Supplementary note: sequence changes in an antibody Fv directed against a DUF1127 domain-containing protein

The target was a DUF1127 domain-containing protein from Rhodobacterales; the sequence may be one domain of it.
Target sequence: MATLTQTSPIAARPGRLNRITSDMRARFTRWQTYRRTFNELQALSGRELNDLGLSRSAIRSVALDAAYGHRD
Starting Fv, the first incumbent, with residues numbered sequentially along each chain: VH: QVQLVESGGGSVQPGRSLRLSCEASGFTFSSYAMHWVRQPPGKGLEWVSSISYDGSTTAYADSVKGRFTISRDNARNSLYLQMNSLRLEDTAFYYCAKPGGPPGRVSFAFDYWGQGTLVTVSS VL: QSVLTQPPSASGTPGQRVTISCSGSSSNTGALNVYWYQQLPGTAPKLLIYRNNRRASGVPDRFSGSRSGTSASLAISGLRSEDEADYYCAAADLSRGLTLVFGTGTKVTVL
All structures and binding effects described here are computed predictions, and none should be read as an experimental finding.

The first mutant combined VH p.Gly104Arg and VH p.Arg105Lys in CDR-H3 with VL p.Leu32Arg in CDR-L1. The set was predicted to be strongly deleterious, and the incumbent was kept. In the incumbent, VH Gly104 lay near target Arg47 and Glu48, the backbone of VH Arg105 hydrogen-bonded to target Glu48, and VL Leu32 packed against target Leu52 and Leu54. The mutant was given no reliable placement, so its new contacts are unknown. A charged arginine was probably a poor replacement for leucine beside two target leucines, though the three changes were not separated.

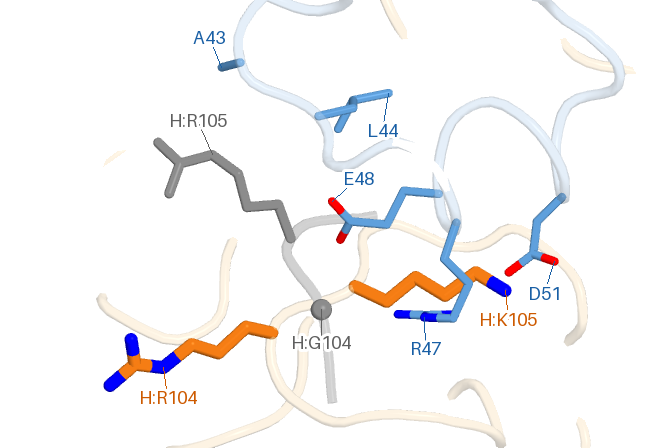
VH p.Gly104Arg and p.Arg105Lys, with the variant laid onto the earlier design's pose; old side chains are gray, new ones orange, and target residues Ala43, Leu44, Arg47, Glu48 and Asp51 blue. Only one of the repeated predictions is pictured each time, with dashes for its possible hydrogen bonds; only those that persist from model to model count as bonds in the text.

The next mutant carried VH p.Thr57Gln in CDR-H2 with VH p.Pro103Gly and p.Phe110Ile in CDR-H3. It was predicted to be helpful and became the incumbent. Thr57 had made no steady contact, whereas Gln57 came lightly against target Ala43. Pro103 had formed a backbone hydrogen bond to target Arg47; Gly103 lost it and merely sat near target Glu48. Residue 110 touched nothing on the target before or after. In VL, Leu98 shifted its packing from target Leu52 to target Leu44. These modest differences, one of them a lost hydrogen bond, do not explain the gain.

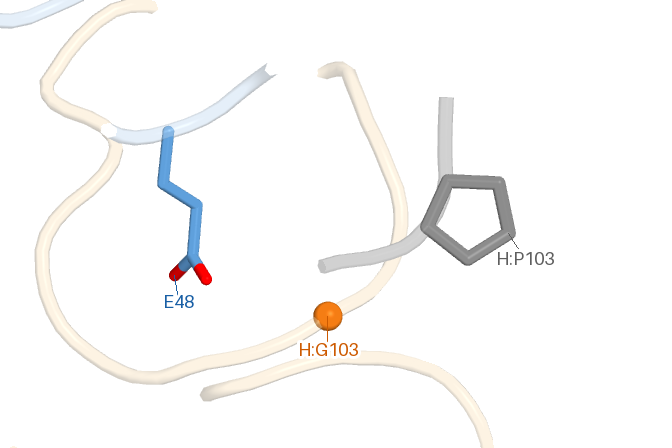
VH p.Pro103Gly, with the old binder laid onto the new pose and target residue Glu48 drawn.

Three VL changes followed: p.Arg51Ala in CDR-L2, and p.Ser95Gly and p.Leu98Phe in CDR-L3. Predicted affinity fell, and the incumbent stayed in place. Arg51 had only grazed target Asn50 and Asp51, and Ala51 reached neither. Gly95 kept a light contact with target Thr33 but not the one with Ala66. Leu98 had packed on target Glu40, Leu41 and Leu44 and held a backbone hydrogen bond to Glu40; Phe98 packed on Leu41 and Leu52 without that bond. Neighboring VL Leu94 also lost its packing on target Thr37 and Leu41. The larger phenylalanine may have disturbed this part of the loop.

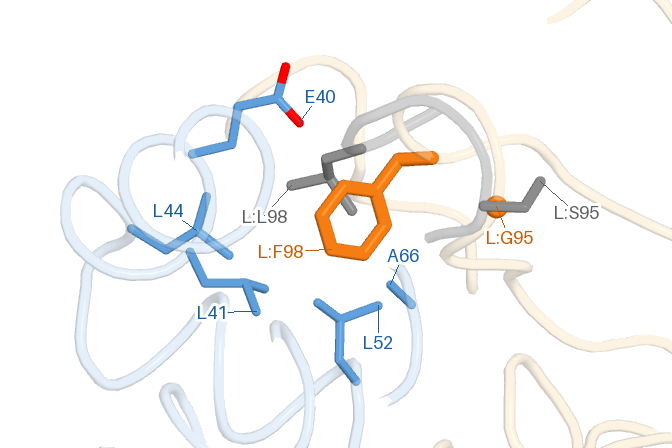
VL p.Leu98Phe and p.Ser95Gly, with target residues Glu40, Leu41, Leu44, Leu52 and Ala66.

Another VL mutant joined p.Ser26Lys and p.Asn33Ile in CDR-L1 to p.Arg51Asn in CDR-L2. This combination was predicted to be severely harmful and was not carried forward. Ser26 had sat loosely by target His70, and Arg51 by target Asn50 and Asp51. Asn33 was far more engaged: its side chain hydrogen-bonded to the backbone of target Asn50 and Asp51, its backbone paired with that of Leu52, and it packed on Leu52. No dependable pose emerged for the mutant. Isoleucine's side chain cannot form hydrogen bonds, so its loss of Asn33's polar role is a plausible contributor.

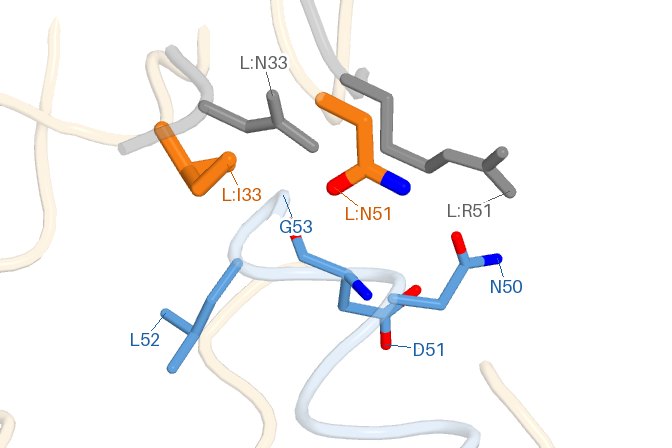
VL p.Asn33Ile and p.Arg51Asn, with the variant laid onto the earlier design's pose and target residues Asn50, Asp51, Leu52 and Gly53.

VH p.Ser107Arg in CDR-H3 was then paired with VL p.Leu98Val in CDR-L3. Predicted affinity rose, and both changes entered the incumbent. Ser107 had hydrogen-bonded to target Asp51; Arg107 formed a salt bridge with Asp51 and also packed on target Glu48. Val98 preserved the backbone hydrogen bond to target Glu40 and the packing on Leu41, but gave up packing on Glu40 and Leu44. Elsewhere, VL Ser27 came to rest on target Ala66. Arginine's positive charge probably suited the acidic pair Glu48 and Asp51, although the mutant does not show how much each change contributed.

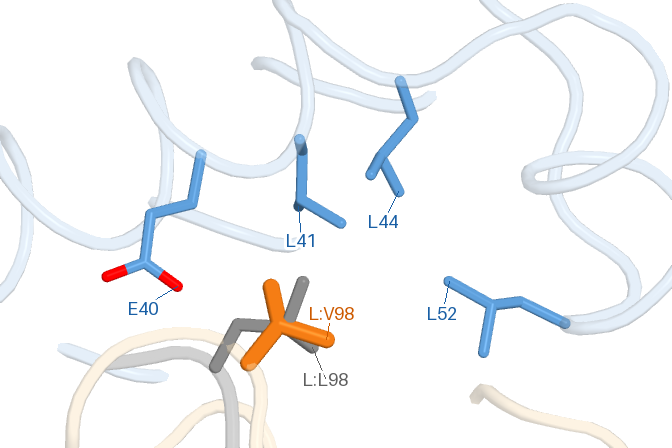
VL p.Leu98Val, with target residues Glu40, Leu41, Leu44 and Leu52.

The following mutant held VH p.Gly104Asn in CDR-H3, VL p.Leu32Phe in CDR-L1 and VL p.Gly97Asp in CDR-L3. It was predicted to be highly deleterious, leaving the incumbent unchanged. VH Gly104 had skimmed target Glu48, while VL Gly97 had lain close to target Arg36, Thr37 and Glu40. VL Leu32 had packed on target Leu52 and Leu54. The model could not place the new interface with confidence. Phenylalanine is apolar like leucine but larger, so fit could have mattered at position 32; the shared outcome cannot be pinned on it.

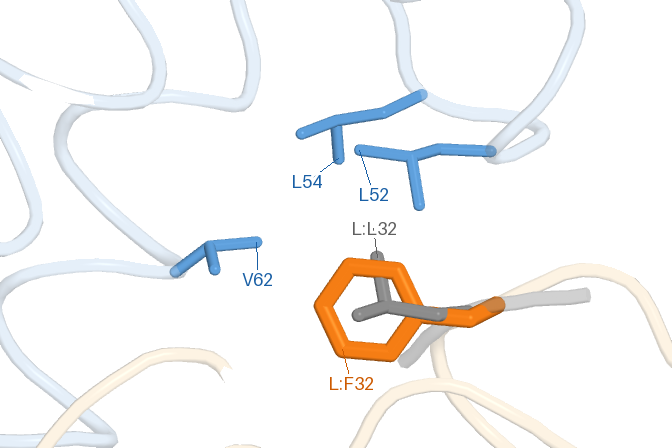
VL p.Leu32Phe, with target residues Leu52, Leu54 and Val62.

A two-change mutant introduced VH p.Ala109Arg in CDR-H3 and VL p.Ala31Val in CDR-L1. It was predicted to be essentially neutral, and the incumbent was retained without either change. Position 109 had no steady target contact as alanine or as arginine. VL Ala31 had been close to target Gly53 and Val62, and Val31 packed more firmly on Val62. At the same time, VL Ser27 lost its packing on target Ala66. The added apolar contact may have been offset by that loss.

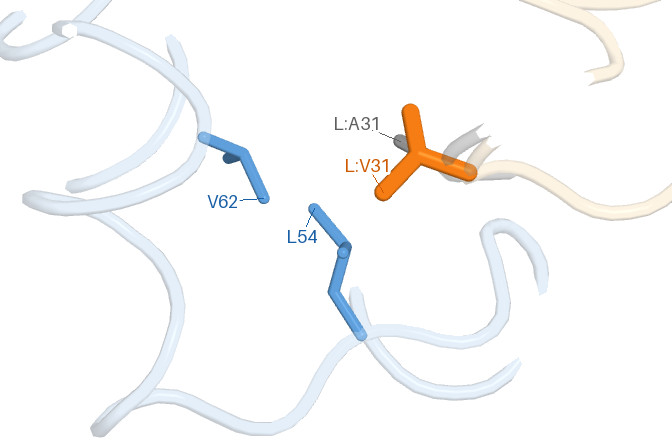
VL p.Ala31Val, with target residues Leu54 and Val62.

VH p.Arg107Asn in CDR-H3 was tested together with VL p.Gly97Leu in CDR-L3. The pair was predicted to be harmful, and the incumbent held. Arg107 had packed on target Glu48 and Asp51 and bridged to Asp51; Asn107 retained only packing on Asp51. Leu97 packed on target Glu40, where Gly97 had made only light contacts. The backbone hydrogen bonds from VH Arg105 and Val106 to target Glu48 also disappeared, as did the close approach of like-charged VH Lys65 and target Arg36. Losing a positive charge beside acidic residues probably hurt, but Leu97 may have contributed too.

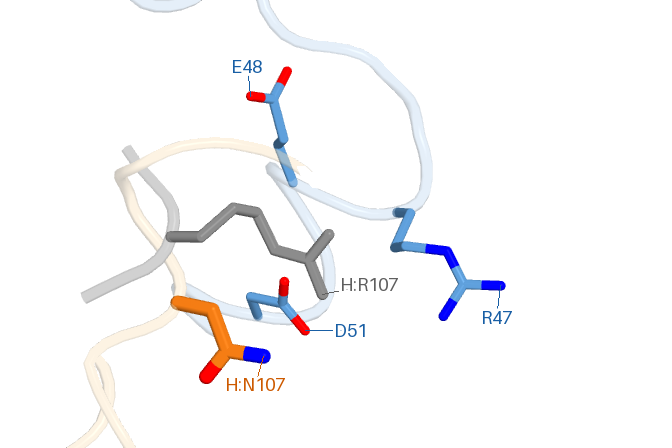
VH p.Arg107Asn, with target residues Arg47, Glu48 and Asp51.

VL p.Arg51Ser in CDR-L2 was next combined with VL p.Leu94His and p.Gly97Ser in CDR-L3. Predicted affinity dropped steeply, so none of these changes was kept. In the incumbent, Arg51 packed on target Asn50 and formed a salt bridge with Asp51. Leu94 packed on target Thr37, Leu41 and Val62 and made a backbone hydrogen bond to Thr37, while Gly97 lay near Arg36, Thr37 and Glu40. The replacements had no trustworthy modelled contacts. Histidine is more polar than leucine and probably matched Leu41 and Val62 less well.

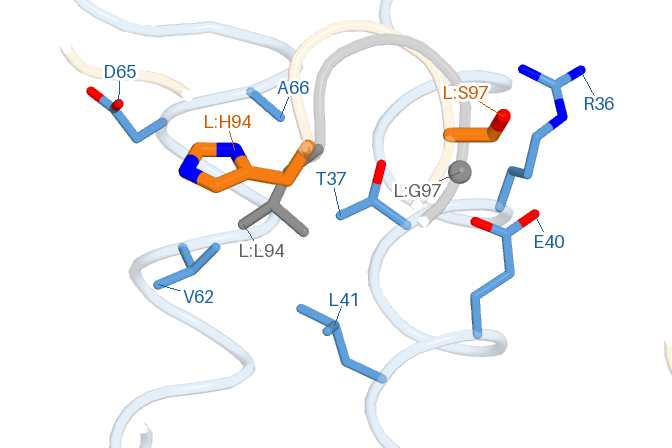
VL p.Leu94His and p.Gly97Ser, with target residues Arg36, Thr37, Glu40, Leu41, Val62, Asp65 and Ala66.

The next VL set was p.Leu32Val in CDR-L1, p.Arg51Tyr in CDR-L2 and p.Leu94Glu in CDR-L3. It was predicted to be profoundly harmful, and the incumbent survived again. The changes replaced Leu32's packing on target Leu52 and Leu54, Arg51's contacts with Asn50 and Asp51, and Leu94's packing on Thr37, Leu41 and Val62. The resulting arrangement could not be modelled reliably. A negative charge at position 94 was probably unsuited to the apolar surface of Leu41 and Val62, but the other two changes could also have contributed.

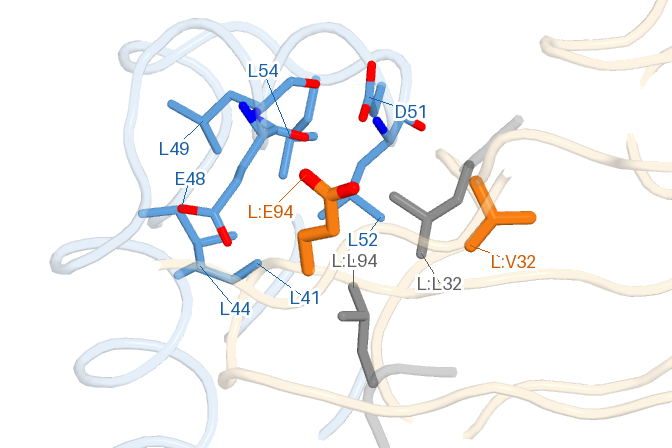
VL p.Leu94Glu and p.Leu32Val, with the variant laid onto the earlier design's pose and target residues Leu41, Leu44, Glu48, Leu49, Asp51, Leu52 and Leu54.

VL p.Ala31Gln and p.Leu32Ile in CDR-L1 were then joined to VL p.Leu94His in CDR-L3. This mutant was predicted to be strongly deleterious and was set aside. Ala31 had brushed target Gly53 and Val62, Leu32 had packed on Leu52 and Leu54, and Leu94 had gripped Thr37, Leu41 and Val62. None of the new side chains received a confident position. Leu32Ile kept an apolar side chain, whereas Leu94His again brought a more polar one to an apolar contact, a possible source of loss that this set did not isolate.

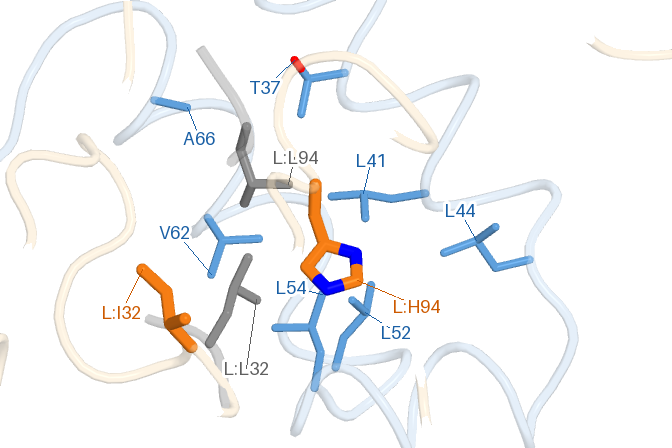
VL p.Leu94His and p.Leu32Ile, with the variant laid onto the earlier design's pose and target residues Thr37, Leu41, Leu44, Leu52, Leu54, Val62 and Ala66.

VH p.Ala109Arg and VL p.Ala31Val returned, now with VL p.Arg51Glu in CDR-L2. The trio was predicted to be beneficial and became the incumbent. The first two changes had been neutral together on the same background, so the gain depended on adding Glu51. Yet the contacts do not explain it: Arg51's salt bridge with target Asp51 gave way to two like charges close together. Arg109 likewise sat near target Arg47, while Val31 packed on Val62. VH Arg107 now bridged to target Glu48 and packed on Leu44. VH Val106 moved from Leu44 to Asp51, and VH Arg105 lost its salt bridge with Glu40 and its backbone hydrogen bond to Glu48.

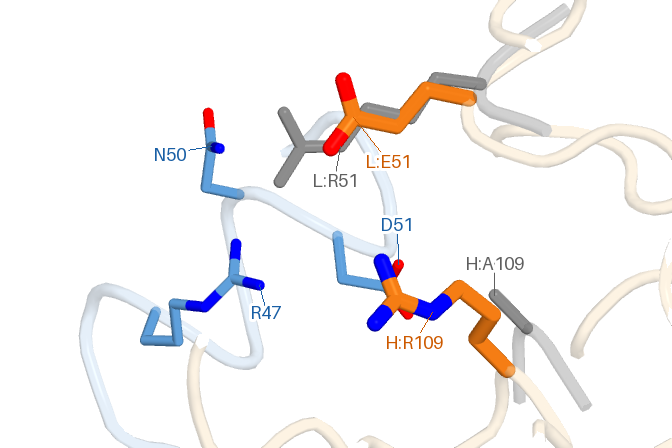
VL p.Arg51Glu and VH p.Ala109Arg, with target residues Arg47, Asn50 and Asp51.

Another mutant brought together VL p.Tyr35Gly in CDR-L1 with VL p.Ser95Gly and p.Arg96Glu in CDR-L3. Predicted affinity fell greatly, and the incumbent was unchanged. Tyr35 had hydrogen-bonded to and packed on target Asp51; Gly35 made no steady contact. Gly95 lost the light touch on Ala66 but kept that on Thr33, and Glu96 stayed near Thr33 and Arg36, as Arg96 had. VH Arg105 regained its bridge to Glu40, Val106 returned to Leu44, and Arg107 switched its bridge from Glu48 to Asp51, losing Leu44. Removing tyrosine's aromatic, hydrogen-bonding side chain is a likely, though unisolated, cause.

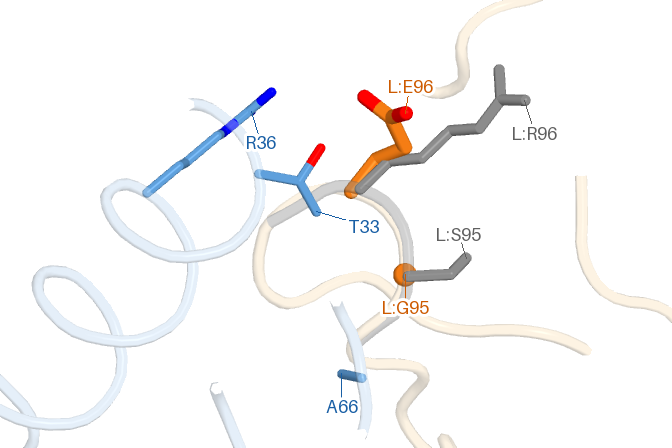
VL p.Arg96Glu and p.Ser95Gly, with target residues Thr33, Arg36 and Ala66.

VL p.Asn33Met in CDR-L1 was paired with VL p.Val98Leu in CDR-L3. The mutant was predicted to be markedly harmful, and neither change was adopted. Met33 kept the backbone pairing with target Leu52 and packed on Leu52 and Gly53, but lost Asn33's side-chain hydrogen bond to the backbone of Asp51. Leu98 reproduced Val98's listed contacts with Glu40 and Leu41. VL Tyr35 gained a hydrogen bond to the Asp51 backbone and VL Leu32 packed on Leu52, while VH Arg107 lost Leu44, VL Val31 lost Val62, and VL Gly97 lost its backbone bond to Thr37. Methionine's inability to replace asparagine's polar contact may have contributed.

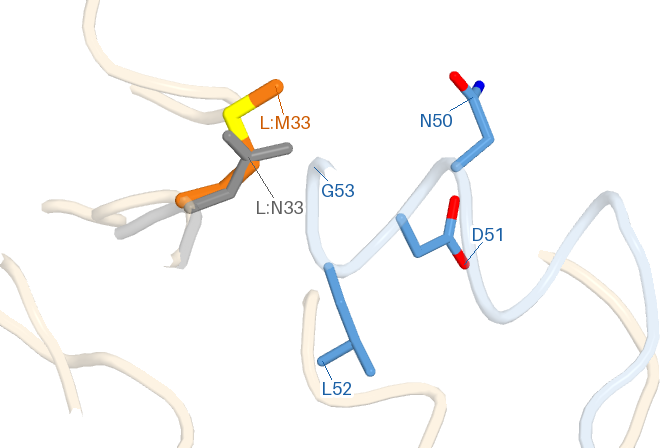
VL p.Asn33Met, with target residues Asn50, Asp51, Leu52 and Gly53.

The next set comprised VH p.Arg107Thr in CDR-H3, VL p.Asn33Thr in CDR-L1 and VL p.Glu51Arg in CDR-L2. It was predicted to be severely deleterious, and the incumbent remained. Thr107 still packed on target Glu48 but lost the salt bridge and the contact with Leu44. Thr33 preserved all of Asn33's listed contacts. Arg51 replaced a like-charge approach to Asp51 with hydrogen bonds to Asn50 and packing on Asn50 and Asp51, yet the set still failed to improve. VH Val106 also lost Asp51, and VL Leu94 lost Val62. Loss of positive charge at VH 107 offers one plausible reason.

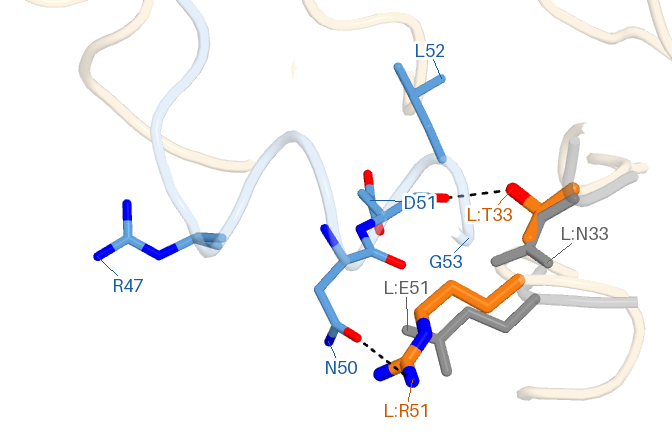
VL p.Asn33Thr and p.Glu51Arg, with target residues Arg47, Asn50, Asp51, Leu52 and Gly53.

Two CDR-H3 changes, VH p.Arg107Pro and p.Arg109Val, were then tried together. Predicted affinity collapsed, and the incumbent was kept. Pro107 made no steady contact where Arg107 had packed on target Leu44 and Glu48 and bridged to Glu48. Val109 also stood clear of the target, ending Arg109's like-charge approach to Arg47. VH Pro102 gained a backbone hydrogen bond to Arg47. VL Tyr35 now hydrogen-bonded to the Asp51 backbone but lost its packing there. The missing charge at VH 107 was probably costly, though the effect of position 109 was not separated.

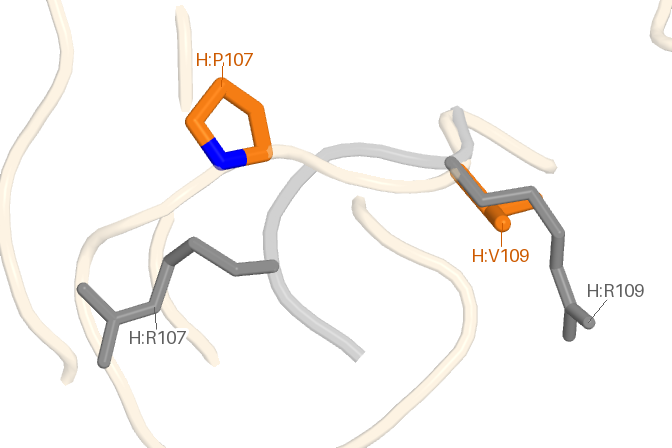
VH p.Arg107Pro and p.Arg109Val, with the old binder laid onto the new pose; no target residue is close enough to be drawn.

VH p.Gln57Ser in CDR-H2 was combined with VL p.Asn33Thr in CDR-L1 and VL p.Gly97Pro in CDR-L3. The mutant was predicted to be very harmful and was not carried forward. Ser57 lost Gln57's light contact with target Ala43, while Thr33 again retained all of Asn33's listed contacts. Pro97 packed on target Arg36 and Thr37 but lost Gly97's backbone hydrogen bond to Thr37, and VL Val98 no longer packed on Leu41. The bulkier proline may have disturbed this closely packed loop, but the three effects remain unseparated.

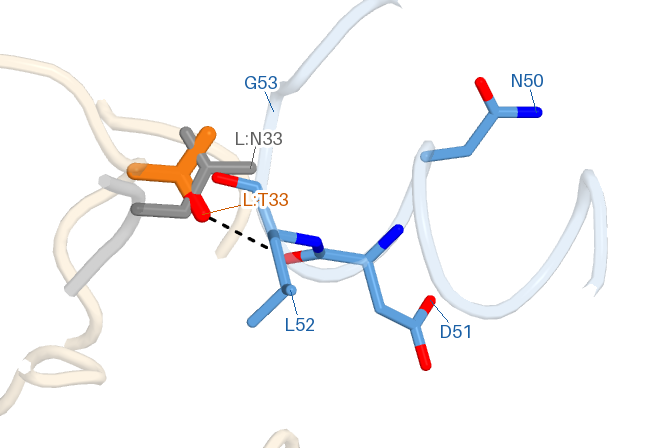
VL p.Asn33Thr, with target residues Asn50, Asp51, Leu52 and Gly53.

The overall best design was therefore the mutant that added VH Arg109, VL Val31 and VL Glu51 to the earlier gains. It was predicted to be far better than the starting Fv, with a confidently modelled interface.
Best Fv: VH: QVQLVESGGGSVQPGRSLRLSCEASGFTFSSYAMHWVRQPPGKGLEWVSSISYDGSQTAYADSVKGRFTISRDNARNSLYLQMNSLRLEDTAFYYCAKPGGPGGRVRFRIDYWGQGTLVTVSS VL: QSVLTQPPSASGTPGQRVTISCSGSSSNTGVLNVYWYQQLPGTAPKLLIYENNRRASGVPDRFSGSRSGTSASLAISGLRSEDEADYYCAAADLSRGVTLVFGTGTKVTVL

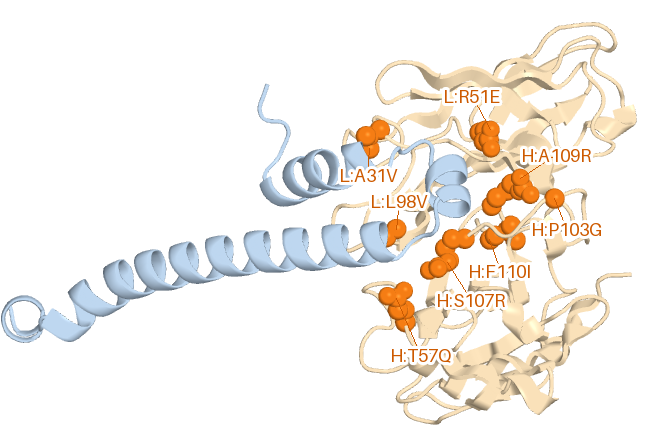
The whole final complex, with the target pale blue, the binder pale orange, and side chains that differ from the start shown as orange spheres.

Taken together, the predictions favored a binder that met two features of this target: an acidic edge at Glu48 and Asp51, and an apolar surface including Leu41, Leu52, Leu54 and Val62. At VH 107, arginine was favored beside the acidic edge; every set replacing it with asparagine, threonine or proline was predicted to be worse. At VL 94, leucine suited Thr37, Leu41 and Val62, and sets bringing in histidine or glutamate fared much worse. VL Leu32 also deserved caution, since sets containing arginine, phenylalanine, valine or isoleucine all lost heavily, although other changes accompanied each one.

VL Asn33 and Tyr35 were best left in place near Asp51 and Leu52. Threonine kept Asn33's contacts but appeared only in losing sets, so matching contacts did not guarantee a good prediction. At VL 98, a modest apolar residue was favored: valine belonged to a gaining pair, and phenylalanine to a losing set. Glycine was the safer choice at VL 97, where aspartate, leucine, serine and proline all accompanied losses. Glutamate at VL 51 was favored in the best background despite its proximity to Asp51, a result the contacts left unexplained. The predictions thus advised against removing VH 107's positive charge, putting polar or charged groups at VL 94, or crowding the CDR-L3 loop, while leaving the separate effects of many combined changes unresolved.